Target, a monooxygenase from Bordetella trematum: MIYEHTQIWVQAGQQQAFEAAARQGLETVIARSKGYIAHELIHDVHDPCHYLLRIEWQTLENHLVDFRQSPAFPQWRAFISDFFQQPPQTAHYCPLTAA

Starting nanobody (VHH): EVQLVESGGGLVQPGGSLRLSCAASGRIFGIKFMGWFRQAPGQEREFVALIFRRNGIADYSDSAKGRFTISRDNAKNTVYLQMNSLKPEDTGVYFCAAINRNDPDEFYWGQGTQVTVSS

Computed backbone of the complex, before any changes:
């Protein structure tokens, strides 16, 4: 299992529209993707324009290859790209192995 | 209807460069992204690069990052893919693609241009 953490900065005044569009894109594109497990979209308590999108994937390849190299990636971006202040930033994490 | 016309493919030696072009025509005003996919024989099409028409933000596949550069000329409704340091694994048909803001399930595809990297 891999955690994707994608930071998103949206234009001022566009937060409500972004959240609605992101929810639709997450439900119709991301949640239907191979290896998808779960997601959560949360916002920075100190910056209302800054969001963290957390997505759980079964494998890193499910995100970087199966999703990112497919037509689904531009389809996902089409829901939300108009809202961006700057390009999103993505990092990946694995769970600690203590379990 | 949107029409996409690719050009610039060809045969090149490893380490060489090519510049692909894709011109869009027709009902283009709803197009949000233009970009490139490629397909090797017996494989599915894979994403290479895309660029937003409005703000010029670009995204690349891991295999393209650092070697390929996507750019745009909105006045000509054209995108370019500058491919440097080409490798045999870059061989394939390169398809221009466009996606509409209001219908993200509908891609427009060009006919493709062949890129062959071999000695």
């Amino acid at each position: 299992m891999i955690y994707e953490h994608t930071q998103i900065w949206v234009q001022a005044g566009q937060q409500q529209a972004f959240e609605a569009a992101a929810r639709q894109g997450l439900e119709t594109v991301i949640a239907r993707s191979k290896g998808y497990i779960a997601h959560e979209l949360i916002h920075d308590v100190h910056d209302p324009c800054h969001y963290l999108l957390r997505i759980e994937w079964q494998t890193l390849e499910n995100h970087l290859v199966d999703f990112r190299q497919s037509p689904a990636f531009p389809q996902w971006r089409a829901f939300i790209s108009d809202f961006f202040q700057q390009p999103p930033q993505t990092a990946h994490y694995c769970p600690l192995t203590a379990a | 209807e949107v029409q996409l016309v690719e050009s610039g493919g060809g045969l090149v030696q490893p380490g060489g460069s090519l510049r692909l072009s894709c011109a869009a025509s027709g009902r283009i005003f709803g197009i949000k992204f233009m970009g490139w996919f490629r397909q090797a024989p017996g494989q599915e099409r894979e994403f290479v690069a895309l660029i937003f028409r409005r703000n010029g933000i670009a995204d690349y596949s891991d295999s393209a990052k650092g070697r390929f550069t996507i750019s745009r000329d909105n006045a000509k409704n054209t995108v370019y893919l500058q491919m440097n340091s080409l490798k045999p694994e870059d061989t394939g048909v390169y398809f221009c693609a466009a996606i509409n803001r209001n219908d993200p399930d509908e891609f427009y595809w060009g006919q493709g241009t062949q890129v062959t990297v071999s000695s």

The site is a mostly helical stretch of the target from Arg68 to Pro87, mixing nonpolar surface (Pro71, Phe73, Pro74, Ala78) with charges (Arg68, Arg77, Asp82). Numbering is sequential along each chain, not by an antibody scheme. Residues 68 to 88 below are the target's, and all others are the binder's unless labelled otherwise.

Every structure and binding verdict here is computed rather than measured. Each candidate is built on and compared with the current lead, initially the starting nanobody.

The first candidate is K32R+R54L+D105E+F107M. Lys32 (CDR1) and Arg54 (CDR2) form salt bridges with Asp82. In CDR3, Asp105 grazes Gln75, and Phe107 covers Pro71, Pro74 and Gln75. The modeled complex suggests that binding is about unchanged, so the lead stays. Position 32 keeps its bridge, Leu54 and Met107 give up contacts, and the Glu105 backbone hydrogen-bonds to Gln75, so gains and losses may cancel.

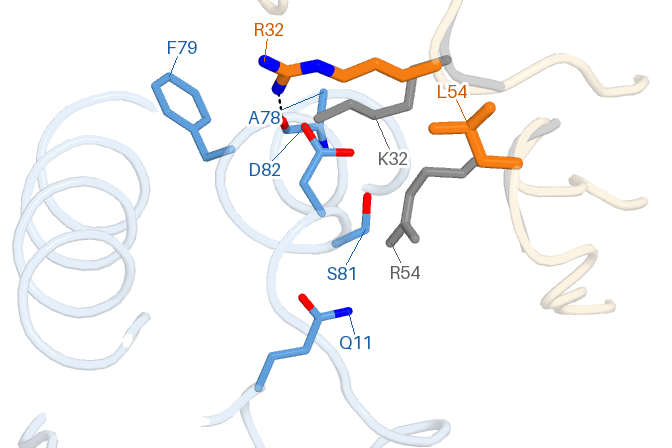
K32R and R54L near Ala78 and Asp82, with old side chains gray, new ones orange and target residues blue. Dashes in these pictures mark polar contacts in a single prediction; the discussion ignores those that don't recur across predictions.

K32Y+F33W+L50R+D59N alters Lys32, Phe33 (CDR1, against Arg77 and Ala78), Leu50 (CDR2, against Phe73 and Pro74) and Asp59 (CDR2, bridging to Arg77). This variant is predicted to be less able to bind. It has no reliable pose, though removing salt bridges and putting a charge on nonpolar surface could both hurt.

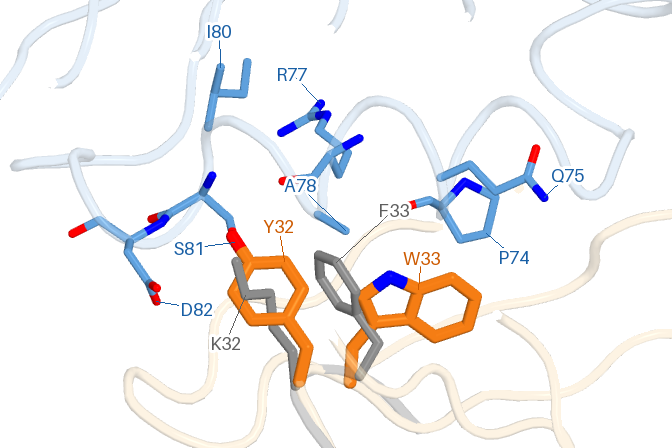
K32Y and F33W overlaid on the lead's pose, near Arg77, Ala78 and Asp82.

D59N alone neutralizes the side chain that touches Phe73 and pairs with Arg77. Under this change, predicted affinity falls, and the placement is uncertain. Asparagine is nearly the same shape as aspartate, which points to the charge as what matters.

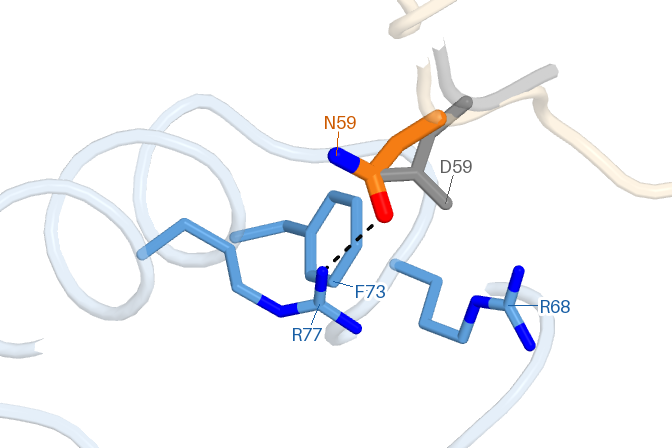
D59N beside Arg68, Phe73 and Arg77.

I57Y+I99V+P104L+F107T changes Ile57 (CDR2, against Pro87) and, in CDR3, Ile99 (against Pro74 and Gln75), Pro104 (meeting Gln75 and Phe79) and Phe107. Benchmarked against the current lead, it ranks lower for predicted binding. Without a dependable pose, no single change can be blamed.

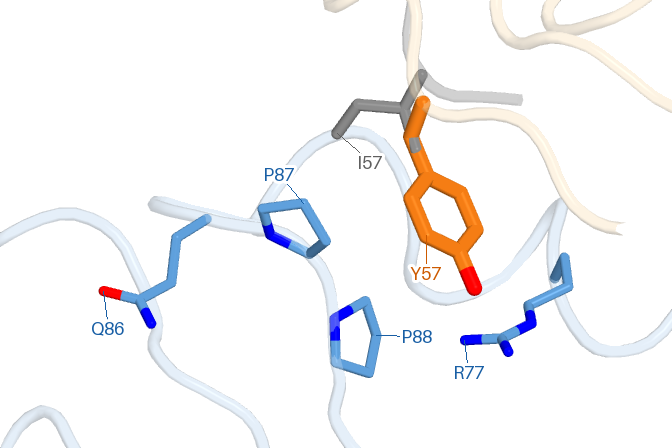
I57Y near Arg77, Pro87 and Pro88.

F107D puts a carboxylate where the ring covers Pro71, Pro74 and Gln75. The prediction is a looser binder, with no settled pose. A charge probably sits poorly against the prolines.

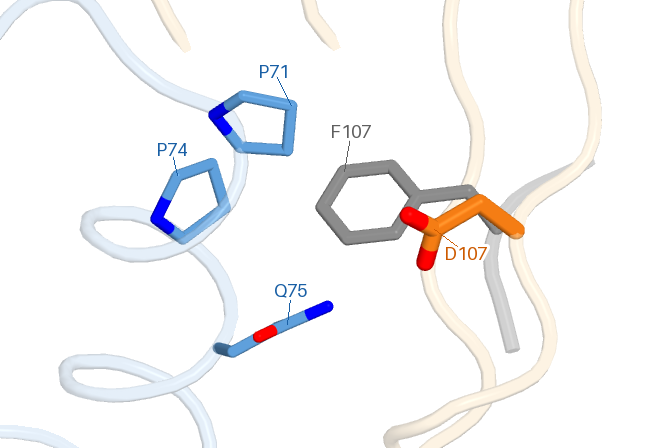
F107D beside Pro71, Pro74 and Gln75.

K32D reverses the charge of the lysine that pairs with Asp82 and hydrogen-bonds to the Ala78 backbone. The modeling suggests that it loosens binding. The pose is unresolved, but repulsion from Asp82 is a plausible cause.

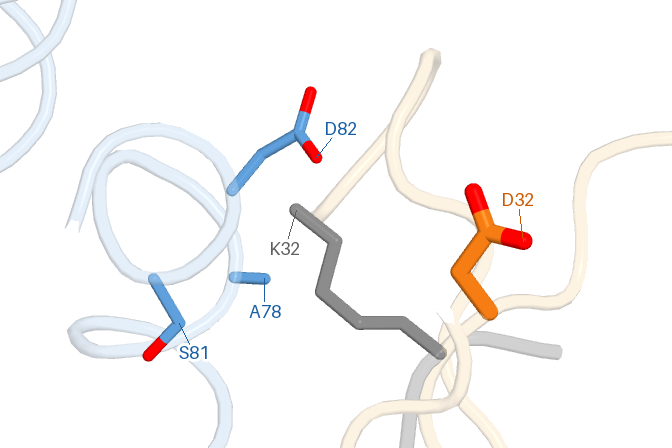
K32D near Ala78, Ser81 and Asp82.

F107N replaces the ring over the prolines with a neutral amide. The variant is expected to bind less well, again without a trustworthy pose. Charge therefore seems not to be the whole story: losing the ring with nothing to compensate may be enough.

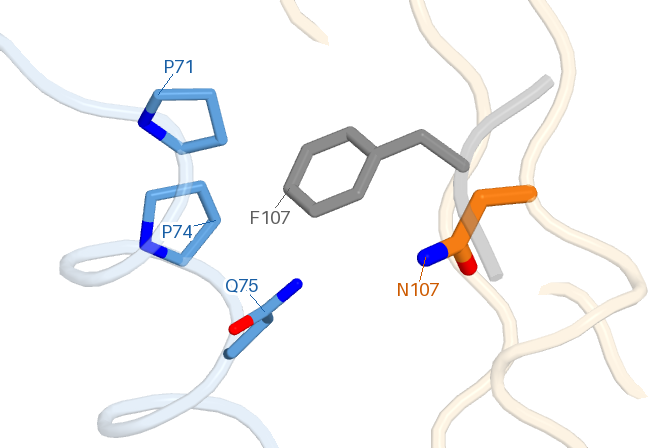
F107N beside Pro71, Pro74 and Gln75.

F52N swaps a CDR2 ring lying against Ser81 and Phe84 for an amide. Predicted affinity rises sharply, and this becomes the current lead. Asn52 hydrogen-bonds to Ser81 and Asp82, while Asp105 gains a hydrogen bond to Gln75. A small polar group likely suits this helix end by satisfying partners that a ring cannot.

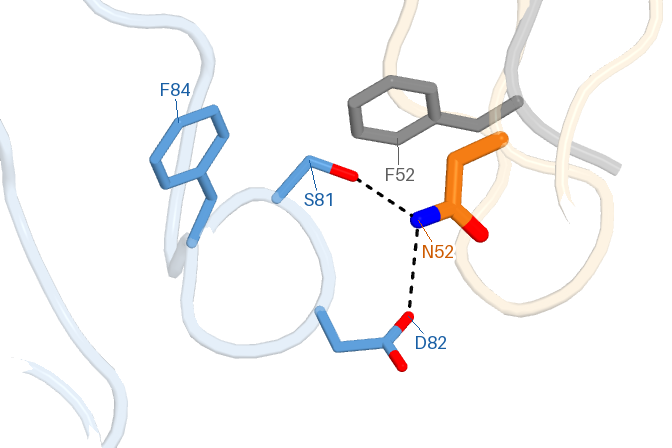
F52N beside Ser81, Asp82 and Phe84.

N52G+R54I+D59E+D105S alters Asn52 and Asp105, with their new hydrogen bonds, and the salt-bridging Arg54 and Asp59. It ranks below the current lead for predicted binding. Glu59 still pairs with Arg77, but Gly52 and Ile54 lose steady contact and Ser105 only brushes Gln75. The lost polar bonds probably account for the drop.

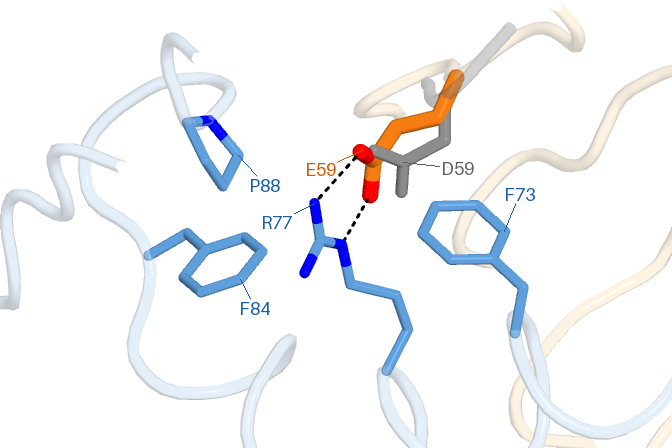
D59E near Phe73 and Arg77.

I57Y enlarges a residue now resting against Phe84, Gln86 and Pro87. The computed outcome is looser binding. Tyr57 hydrogen-bonds to Arg77 and touches Ser81 and Phe84, while Asp59 loses some contact with Arg77 and Asp105 loses its bond to Gln75. In this setting the ring may cost its neighbors more than it adds.

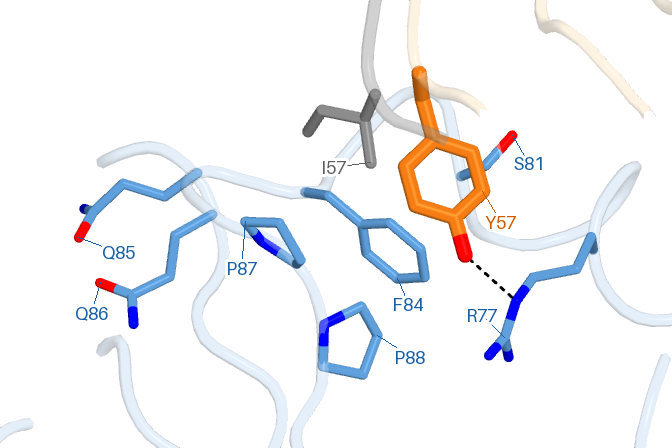
I57Y among Arg77, Ser81, Phe84 and Pro87.

D59S substitutes a hydroxyl for the carboxylate paired with Arg77. The model suggests that this loosens binding greatly, and offers no firm pose. As with asparagine, a neutral polar group seems unable to replace the charge.

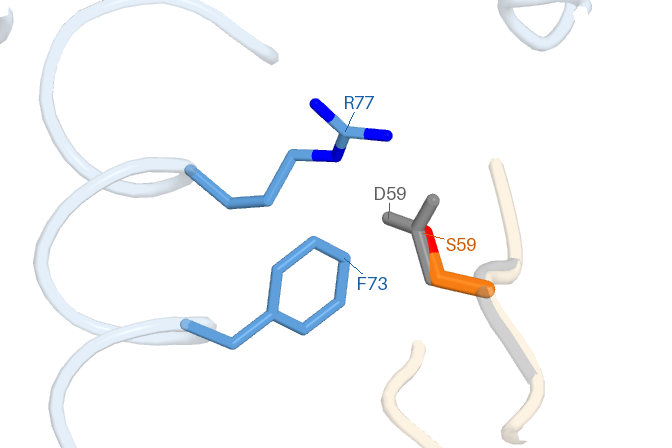
D59S overlaid on the lead's pose, beside Phe73 and Arg77.

F33G+N55F+I57V+P104G changes Phe33 (against Arg77, Ala78 and Ser81), Asn55 (CDR2, hydrogen-bonded to the Ser81 backbone), Ile57 and Pro104 (now against Ala78). The variant is predicted to be far less able to bind. No clear pose emerges, but it plausibly sheds both nonpolar contact and a hydrogen bond.

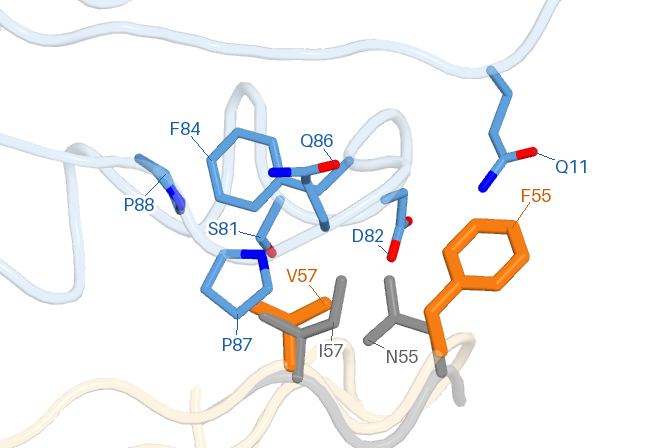
I57V and N55F near Ser81, Phe84 and Pro87.

N55K+I57M+D59R+I99L alters Asn55 and Ile57 near the helix end, Asp59 at Arg77 and Ile99 at Pro74. Predicted affinity drops steeply, and the binder cannot be placed with confidence. Arg59 facing Arg77 is a natural suspect, though it is not tested alone.

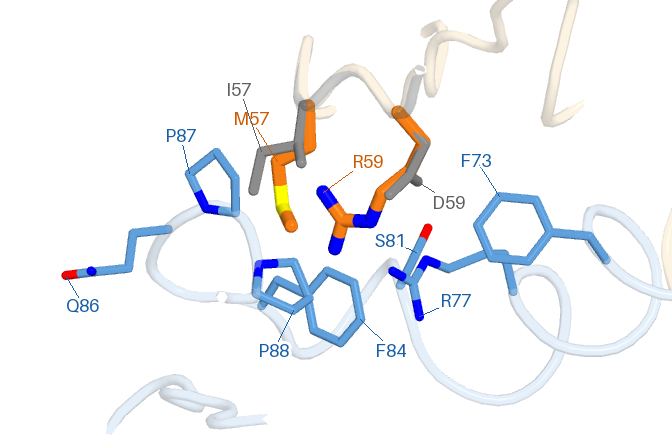
D59R and I57M overlaid on the lead's pose, near Arg77, Phe84 and Pro87.

F33L trims the side chain lying against Arg77, Ala78 and Ser81. It ranks far above the current lead for predicted binding and takes its place. Leu33 keeps Arg77 and Ala78, and Leu50 now reaches Arg77. A smaller hydrophobe may let the helix seat better, although the contacts hardly explain so large a gain.

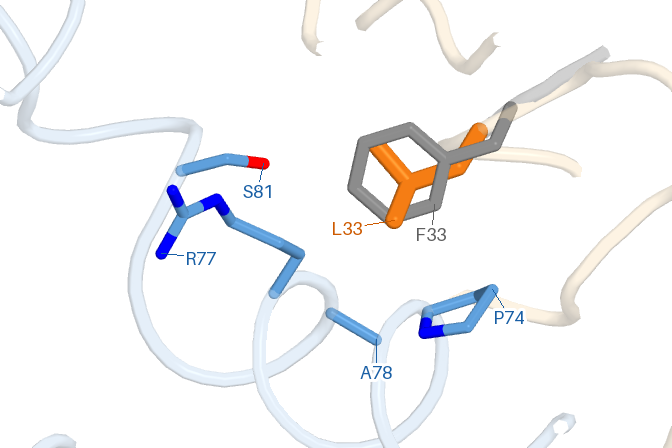
F33L beside Pro74, Arg77, Ala78 and Ser81.

I57Y+P104L+D105R+F107T changes Ile57 (against Phe84, Gln86 and Pro87), Pro104 (now against Phe79), Asp105 (grazing Gln75) and Phe107 (over the prolines). The prediction is a tighter binder, and all four changes carry forward. Tyr57 hydrogen-bonds to Arg77 and extends to Pro88, Leu104 covers Ala78 and Phe79, and Thr107 hydrogen-bonds to Gln75. Arg105 bonds to Gln75 through its backbone and reaches the target's Thr28 and Val29, despite the like charge of the target's Arg32. The wider footprint may explain the gain, but credit belongs to the set, especially as I57Y alone fared worse on an earlier lead.

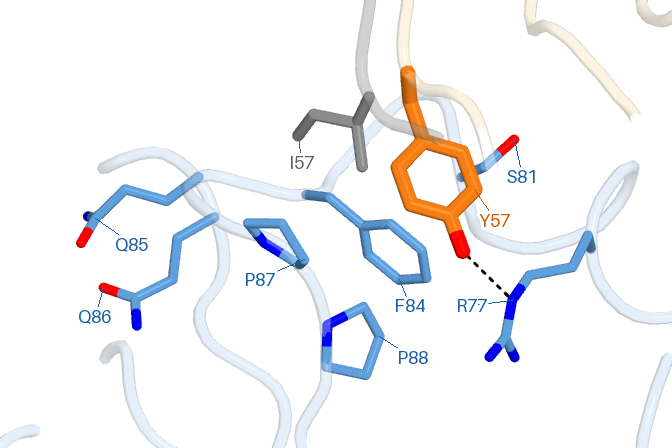
I57Y among Arg77, Phe84, Pro87 and Pro88.

D59G removes a side chain that now bridges to both Arg68 and Arg77 and touches Phe73. The modeled complex suggests much looser binding. Gly59 only skims Pro74, and the binder shifts, with Leu33 leaving Arg77 and framework Phe37 leaving Ser70 and Pro74. Asp59 appears to anchor the whole pose.

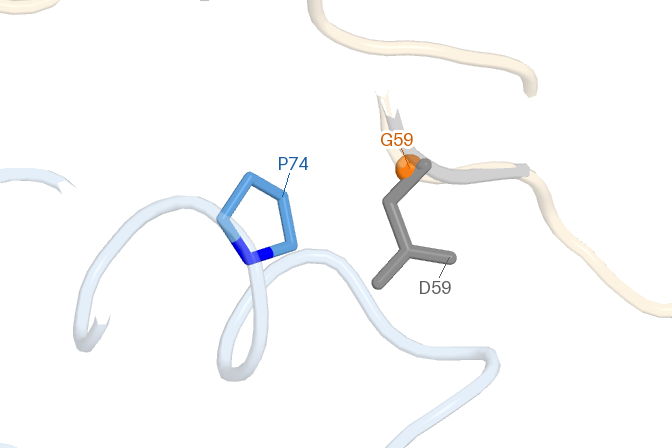
D59G near Pro74, with the lead overlaid on the variant's pose.

R54K+Y57V+D59L+I99Y alters Arg54 (paired with Asp82), Tyr57 (spanning Arg77 to Pro88), Asp59 (paired with the arginines) and Ile99 (against Pro74, Gln75 and Ala78). The variant is expected to bind far less well and has no credible pose. Losing Asp59 could suffice, but the other changes may contribute.

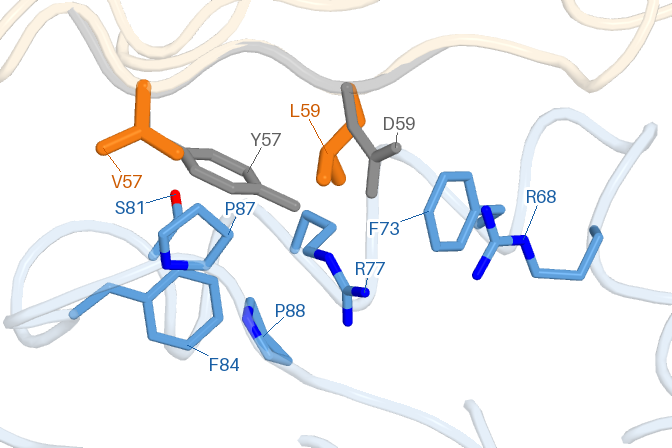
Y57V and D59L overlaid on the lead's pose, near Arg68, Arg77 and Phe84.

K32H+L33D+N52W+I99T changes Lys32 (paired with Asp82), Asn52 (bonded to Ser81 and Asp82), and Leu33 and Ile99 (both against Pro74 and Ala78). Predicted affinity falls a long way. His32 and Asp33 make little contact, Thr99 loses Ala78, and Trp52 spreads from Arg77 to Pro88 without the asparagine's hydrogen bonds. That bulk, and a new salt bridge from Arg53 to Asp82, apparently cannot offset the losses.

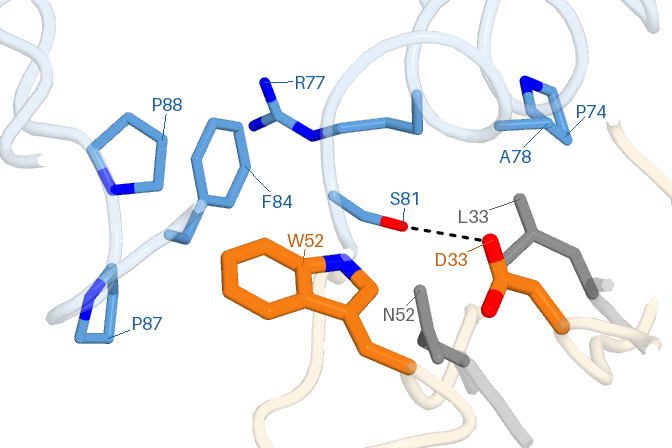
N52W and L33D near Arg77, Ala78, Ser81 and Phe84.

K32L+D59L+I99M+R105K alters the salt-bridging Lys32 and Asp59, Ile99 on the helix, and Arg105 at the target's Thr28 and Val29. It ranks far below the current lead for predicted binding. The pose is undetermined, but removing charge pairs at both ends of the helix is a likely cause.

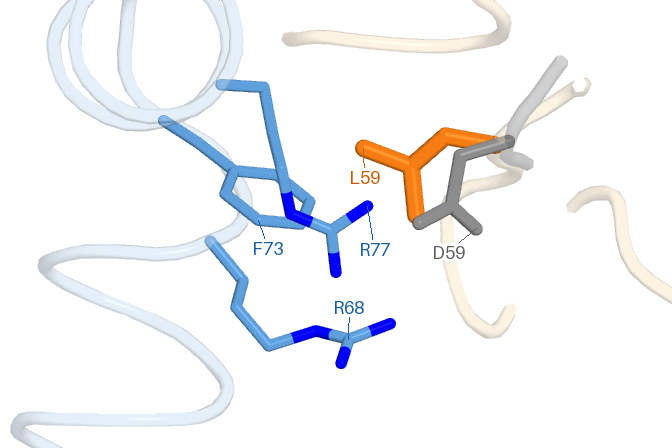
D59L beside Arg68, Phe73 and Arg77.

The best design overall is F33L+F52N+I57Y+P104L+D105R+F107T, which has a confidently modeled interface and is predicted to bind far better than the start.

Its sequence: EVQLVESGGGLVQPGGSLRLSCAASGRIFGIKLMGWFRQAPGQEREFVALINRRNGYADYSDSAKGRFTISRDNAKNTVYLQMNSLKPEDTGVYFCAAINRNDLRETYWGQGTQVTVSS

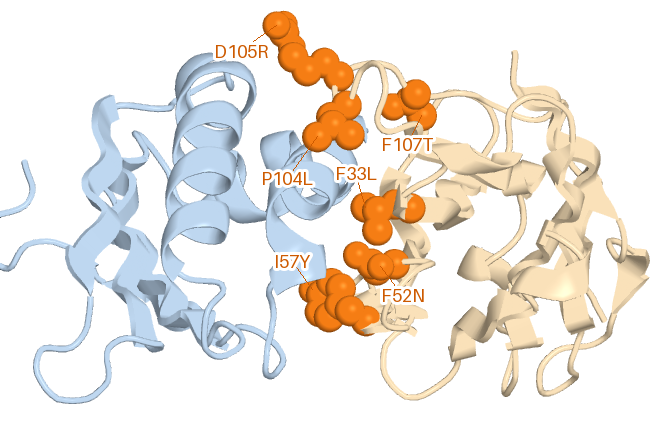
The final complex, with the target pale blue, the binder pale orange and side chains that differ from the start as orange spheres.

Against this target, the predictions favor complementary charges flanking a nonpolar center. Position 59 should carry a negative charge, preferably aspartate, for Arg68 and Arg77, and position 32 a positive one for Asp82. Arg54 also pairs with Asp82, though one combination tolerates its loss. Position 52 favors a small hydrogen-bonding amide, and Asn55 adds a bond to the Ser81 backbone.

In the center, position 33 favors leucine over phenylalanine, alongside Leu50, Ile99 and framework Phe37 and Phe47, which together cover the helix from Gln69 to Ala78. Tyr57, Leu104, Arg105 and Thr107 are supported only as a set. The predictions argue against a neutral residue at 59, an acid at 32, aromatic bulk at 52, and a lone swap of Phe107 for aspartate or asparagine.